# Mutating a minibinder against a peptidoglycan-associated lipoprotein

The target is a peptidoglycan-associated lipoprotein from Acidobacteriota.

Target sequence: MRVSKSLTPLSLSALLAVGLGVACSKPKPAPAPAPAPAPAPVAAPAPAPAPAGPTAEELAQQRRDAEMKQYAADKAAALKNIHFDFDKSDIMESDRPTLQGIADFMKKYSDVKIQVAGNCDERGTNEYNLALGNRRAAAALDYLKGLGVDESRVSTISYGKEKPLCSDSNEACWSQNRRDEFTATTEHVAQ

Starting binder: MTDQEEYDRLVDLFISFAEMYGNIAKMVKENGETEENRRRLARLIKILAKYGPKIQEAARKLQ

Predicted starting complex, target first:
């Protein structure tokens, strides 16, 4: 399917009927017993020393800080570029492990959303490369969907040839520019 | 390139731009408009308007 225009108006939602629940109950108070006469003072116990070491809140913050540090490392290891042959948008075999790593990263951090940015080398018109970059980003999205990534967590954009990594007119540069880049658009938050 | 191949190429490009427009329009609906997304949509409208006449001309060559 190439282009779809099938939109229908949304149906009206059903209204609710909410009965107010009343939790009634006031237990009658029991009368307080009369105080017993109190003799006998006793020496106040010595105050306990303050506990050493971190509080429960401090331990929880240390856990969240460690989790965010791990997330940053995992993100840097996973979100690597993939590359393409000239004028192609097919996923190369050598990039399948990279895409698997991205899918695994997104499975580990279920709150993360990413953007795939398609890019091209300088050859061809801006408009041709804008479309080619779109196809490259879409190919990566389709591959990630096949690995179980929910497409609502992945957006695509094309920069065509407008965001080159290098400007030399040779294969060493062109091969670097024929790429998809992956960036986090919603970052993980440790609970 | 044959006239049929040129027609097919132009149609494929048009479809790609229409899909890009739809994707950005969806992001705007879900997340609100940014200045960047507004510019991207406007650029795509201009591109789509250019390709209509190109496709019509290519279609005439097939008839």
């Amino acid at each position: 399917m190439r282009v779809s225009k099938s939109l229908t108006p949304l149906s009206l939602s059903a209204l609710l009927a909410v009965g107010l629940g009343v939790a009634c109950s006031k237990p009658k108070p029991a009368p307080a017993p009369a105080p017993a006469p109190a003799p006998a003072p006793v020496a106040a116990p010595a105050p306990a020393p303050a506990p050493a070491g971190p509080t429960a809140e401090e331990l929880a913050q240390q856990r969240r800080d460690a989790e965010m540090k791990q997330y940053a490392a995992d993100k840097a290891a996973a979100l690597k570029n993939i590359h393409f042959d000239f004028d192609k948008s097919d996923i190369m075999e050598s990039d399948r492990p990279t895409l698997q790593g991205i899918a695994d990263f997104m499975k580990k951090y279920s709150d993360v959303k990413i953007q795939v940015a398609g890019n091209c080398d300088e050859r061809g018109t801006n408009e041709y490369n804008l479309a080619l970059g779109n196809r490259r980003a879409a190919a990566a999205l389709d591959y990630l969907k096949g690995l179980g990534v929910d497409e609502s967590r992945v957006s695509t954009i094309s920069y065509g040839k407008e965001k080159p990594l290098c400007s030399d007119s040779n294969e060493a540069c062109w091969s670097q520019n024929r790429r998809d880049e992956f960036t986090a658009t919603t970052e993980h938050v440790a609970q | 390139m044959t006239d049929q191949e040129e027609y097919d190429r132009l149609v494929d490009l048009f479809i790609s731009f229409a899909e890009m427009y739809g994707n950005i329009a969806k992001m705007v609906k879900e997340n609100g408009e940014t200045e960047e997304n507004r510019r991207r949509l406007a650029r795509l409208i201009k591109i789509l308007a250019k390709y209509g006449p190109k496709i019509q001309e290519a279609a005439r060559k097939l008839q």

All structures and binding effects here are a prediction model's informed guesses, and none was measured.

## E19Y + K50G

In the binder's first helix, E19 grazed target N134, while K50, in the second, formed a salt bridge with target E127. Mutating both was computed to be highly unfavorable. The model found no convincing pose. Glycine removes the charge pair and tends to weaken helices, though the bulky tyrosine may share the blame.

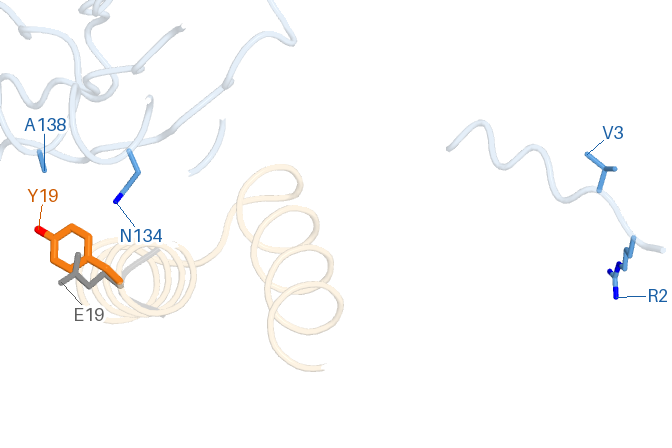
Binder E19Y near target N134 and A138, with the old side chain gray, the new one orange and target residues blue. Here and below, any dashes link polar atoms that lie close in one sampled model; the text counts only contacts that most of the models share.

## N37T + I47L

Both sites lie in the binder's second helix, where N37 had no steady target contact and I47 rested against target E127. This mutant ranked better and became the running best. T37 made no steady contact either, L47 stayed on E127, and binder Y51 added packing there. Leucine may fit more comfortably, but neither mutation was tried alone.

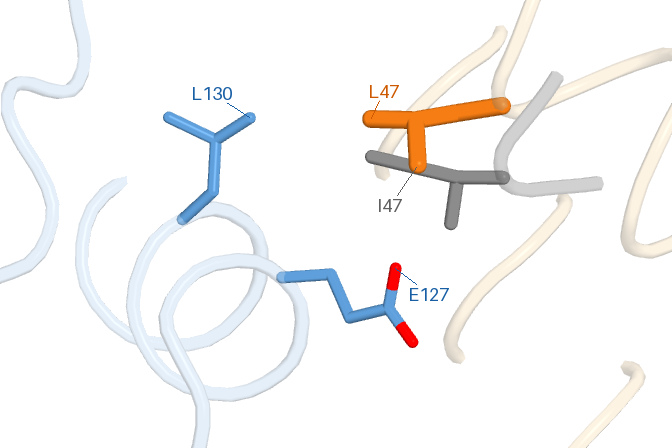
Binder I47L beside target E127 and L130.

## S16Y + N31Q + L48I

Binder S16, in the first helix, sat against target A131, while N31 and L48 had no lasting contact with the target. By the model, this mutant was far less likely to bind. It had no reliable pose, and suspicion falls on S16Y, the only mutation at a contact site.

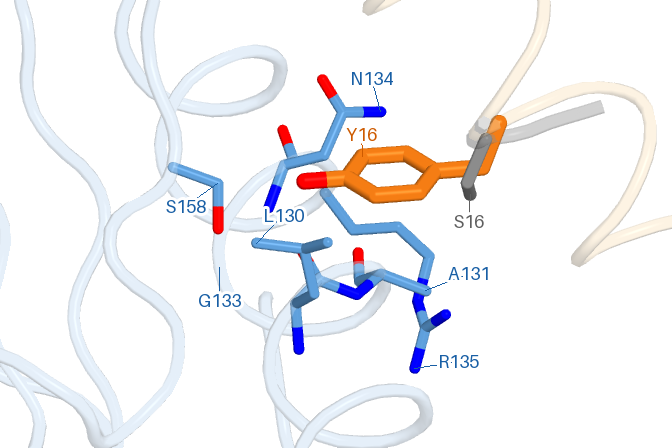
Binder S16Y laid onto the earlier pose, near target L130, A131 and N134.

## S16Y

Here only the binder's serine against target A131 changed. The mutation was expected to hurt badly. Again no confident pose emerged, so S16Y was enough to explain the previous result. The helices probably approach too closely here to admit an aromatic ring.

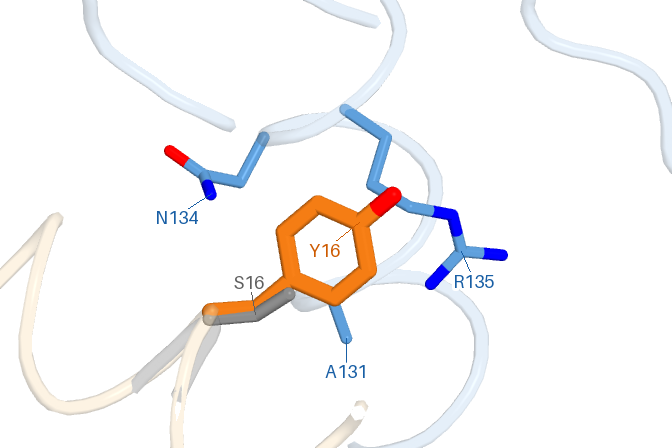
Binder S16Y laid onto the earlier pose, beside target A131, N134 and R135.

## L13Y + F14Y + Y21S

Of these first-helix binder residues, only L13 made steady contact, leaning on target Y128. The mutant ranked far worse. Y13 still met Y128 and the other two still made no steady contact, but the binder shifted. The contacts don't explain the drop, though altered packing within the binder might.

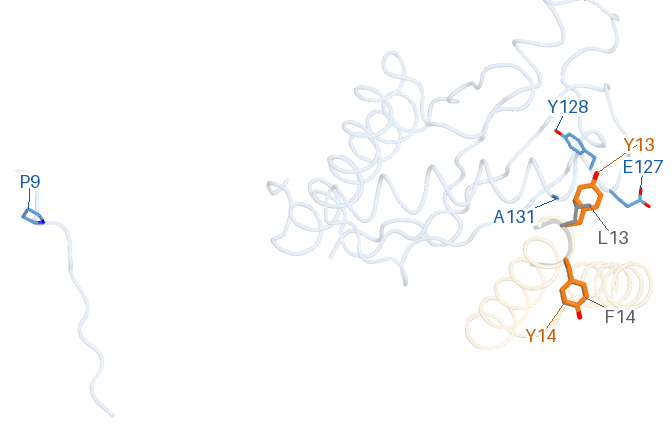
Binder L13Y and F14Y near target E127, Y128 and A131.

## S16Y + R40L

Binder S16 touched target A131. In the second helix, R40 lay against target I157 and Y159 and hydrogen-bonded to the backbone of S158. The pair was computed to be strongly unfavorable, with no dependable pose. Since S16Y did that alone, the result said little about R40L.

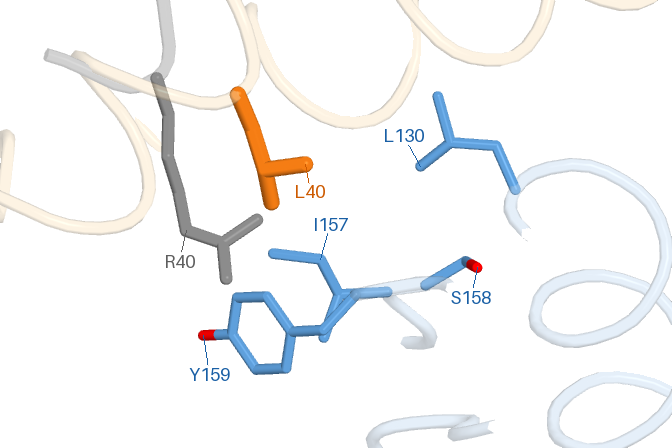
Binder R40L with target L130, I157, S158 and Y159.

## M27I

Late in the binder's first helix, M27 brushed the target's strand residues Q115, S155 and T156. Isoleucine ranked about the same, leaving the running best in place. It settled against S155 as the pose shifted, suggesting that this edge accepts either hydrophobic shape.

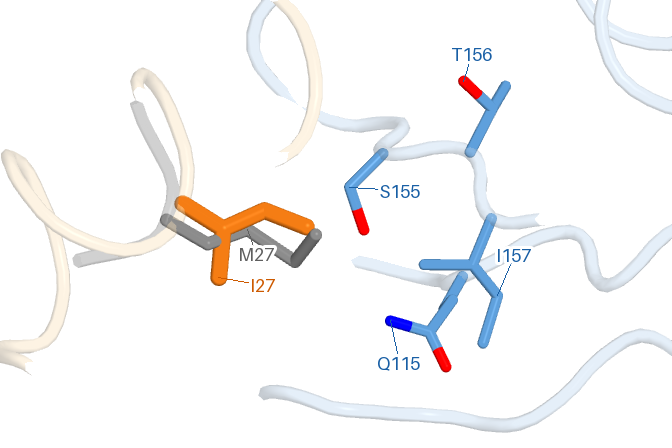
Binder M27I near target Q115, S155, T156 and I157.

## M20Q

Binder M20, in the first helix, nestled against target L130 and N134. With glutamine, the model found binding about as likely, and the mutation was not kept. Q20 stayed on N134 and hydrogen-bonded to the backbone of L130. In the shifted pose, binder S16 gained a hydrogen bond to N134 while L13 left target Y128, so gains and losses may have cancelled.

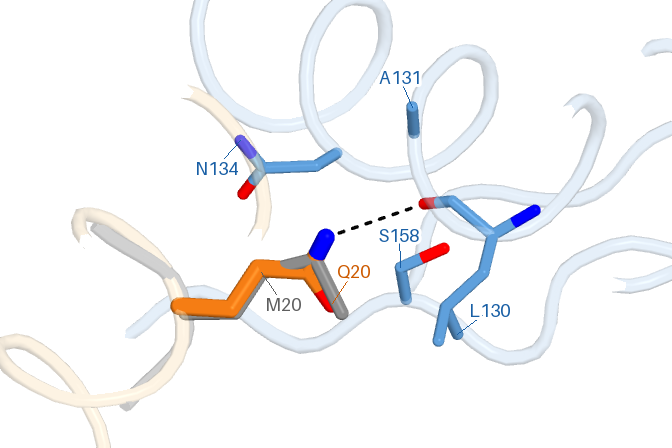
Binder M20Q among target L130, A131, N134 and S158.

## R9Y + S16Y

Binder R9, early in the first helix, had no steady partner on the target, while S16 met target A131. This mutant ranked far below the running best. Like the others carrying Y16, it lacked a trustworthy pose, which probably masked any effect of R9Y.

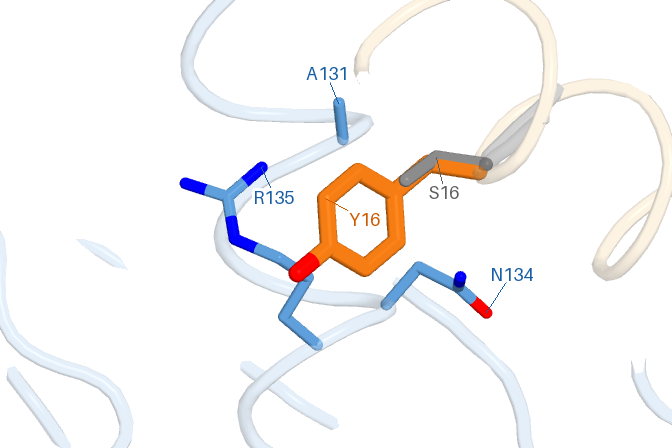
Binder S16Y laid onto the earlier pose, facing target A131, N134 and R135.

## R9Y + N31Q + L44D

None of these binder residues touched the target steadily, whether R9 and N31 in the first helix or L44 in the second. Together the mutations were expected to help, and all three joined the running best. Y9 now lay against target Y128, and a shift in pose brought binder I24 onto target I157. Q31 and D44 made no steady contact. The aromatic pairing is a plausible reason, but no mutant isolated it.

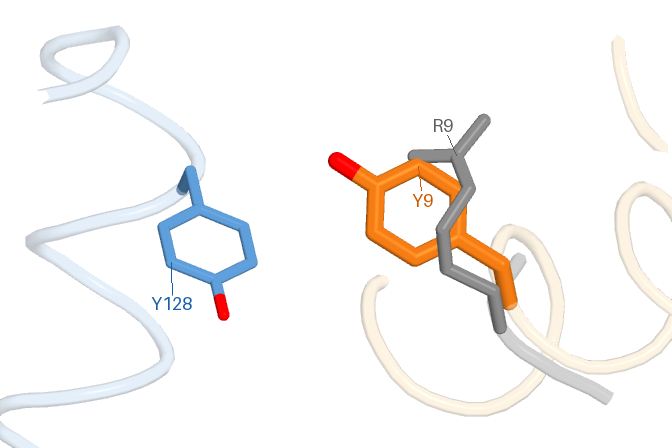
Binder R9Y and target Y128.

## L13I + F17L + Y51F

Binder L13 touched target Y128, F17 covered target E127 and A131, and Y51 both packed against and hydrogen-bonded to E127. The mutant ranked worse. I13 kept its contact, L17 traded E127 for L130, and F51 kept its packing but lacked the hydroxyl for the bond. Binder S16 gained hydrogen bonds to target A131 and N134, while R40 came off target Y159 and R43 off L130. The losses may have outweighed those new bonds.

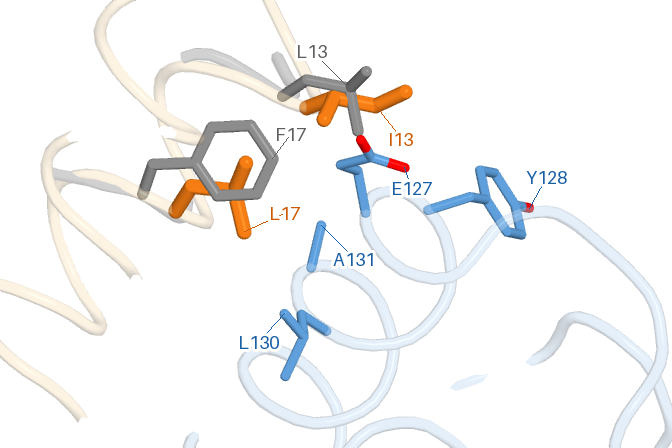
Binder F17L and L13I near target E127, Y128, L130 and A131.

## Y9F + L13I + L47E

Binder Y9 and L13 both leaned on target Y128, and L47 on target E127. By the model, these mutations made binding much less likely. No credible pose remained. Repulsion between E47 and E127 is the obvious suspect, since the other two changes were conservative.

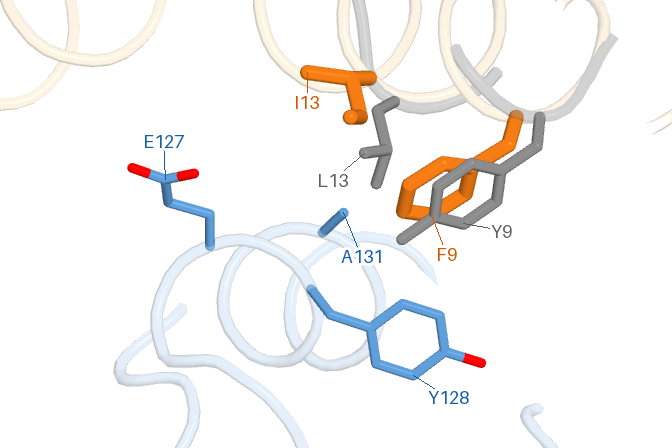
Binder Y9F and L13I laid onto the earlier pose, near target E127, Y128 and A131.

## S16D + M20G + R43I

Binder S16 touched target A131, and M20 touched L130 and N134. From the second helix, R43 lay on L130 and formed a salt bridge with target E162. The combination was computed to be very unfavorable, and the model could not place the binder confidently. Crowding in a charge, stripping away methionine's packing and breaking the salt bridge could each have contributed.

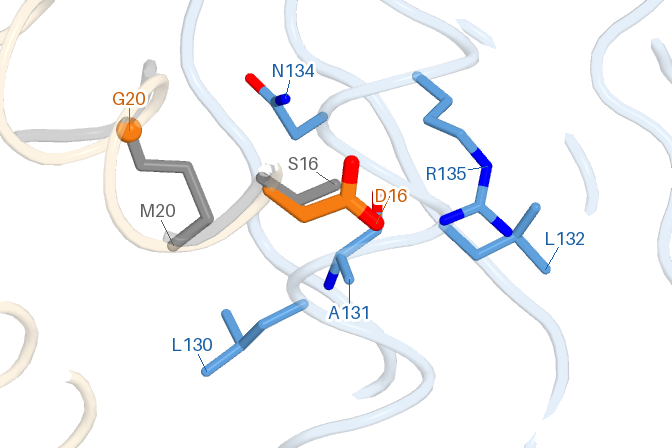
Binder S16D and M20G laid onto the earlier pose, near target L130, A131 and N134.

## E19D + K50I

Binder E19 now hydrogen-bonded to target N134, and K50 still paired with target E127. Changing both was expected to hurt severely. No convincing pose was found. Aspartate may be too short to reach, and isoleucine cannot form a salt bridge. As before, the two positions changed together, so their effects cannot be separated.

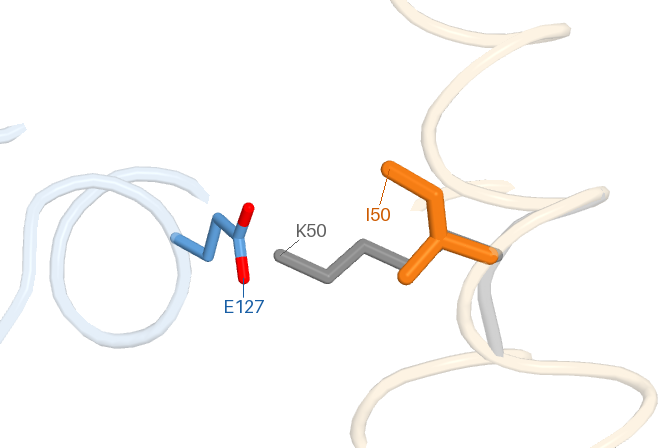
Binder K50I laid onto the earlier pose, beside target E127.

## R40L

Binder R40 rested on target I157 and Y159, with a hydrogen bond to the S158 backbone. Leucine ranked better and became the running best. It gave up that bond but kept both packing partners, probably suiting their hydrophobic surfaces better than a charged side chain. Binder E36 gained packing and a hydrogen bond with Y159, and R39 a salt bridge with target E162, although Y51 lost its hydrogen bond to target E127. The earlier poor showing of S16Y + R40L thus likely came from the tyrosine.

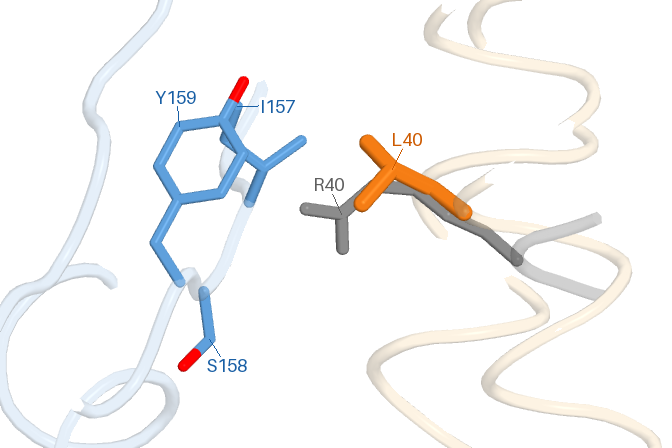
Binder R40L beside target I157, S158 and Y159.

## R43Y

Binder R43 lay on target L130, hydrogen-bonded to the S158 backbone and paired with E162. Tyrosine was computed to be sharply unfavorable. It kept only the L130 contact. Binder R39 also lost E162, I24 left target I157, and L40 left Y159. A new salt bridge from binder E36 to target K163 and the restored Y51 hydrogen bond apparently could not compensate. Arginine's reach and charge seem to matter here.

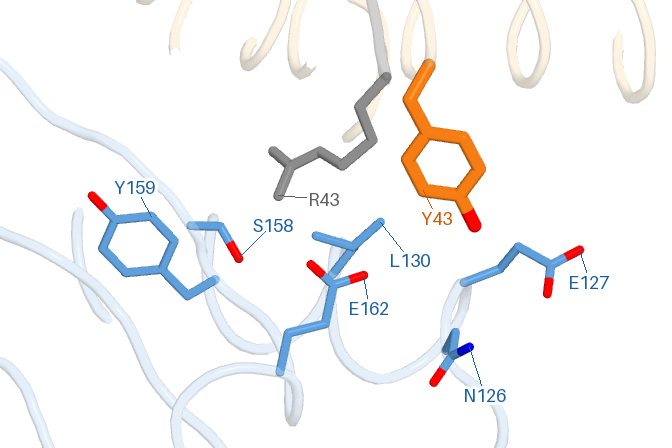
Binder R43Y near target L130, S158, Y159 and E162.

## What the target wants

The best design carried R9Y + N31Q + N37T + R40L + L44D + I47L. It ranked far above the start, with a confidently predicted interface.

Final binder: MTDQEEYDYLVDLFISFAEMYGNIAKMVKEQGETEETRRLLARDIKLLAKYGPKIQEAARKLQ

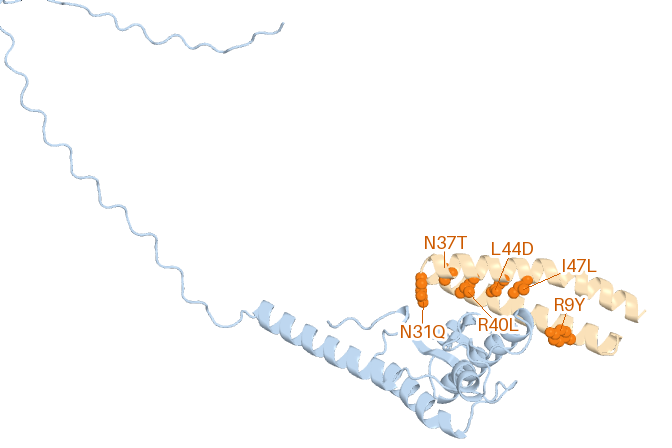
The final complex, with the target pale blue, the binder pale orange and side chains that differ from the start as orange spheres.

Along the target's helix, the predictions favor binder Y9 against Y128, and L13, F17, L47 and Y51 packed around E127, with K50 supplying the opposite charge. Binder position 16 appears to need a small residue such as serine against A131. At target N134, binder E19 offers a hydrogen bond and position 20 a long side chain, either methionine or glutamine.

On the target's strand and neighboring loop, the model favors hydrophobic binder residues at 24, 27 and 40 over I157, with L40 also covering Y159. Around them, binder N23 and E36 hydrogen-bond to target T156 and Y159, while R39 and R43 meet the negative charge of E162.

The clearest things to avoid, by the predictions, are tyrosine at binder position 16 or 43. Acid at 16 or 47, glycine at 20, and replacing E19 or K50 also look risky, though these appeared only in combinations.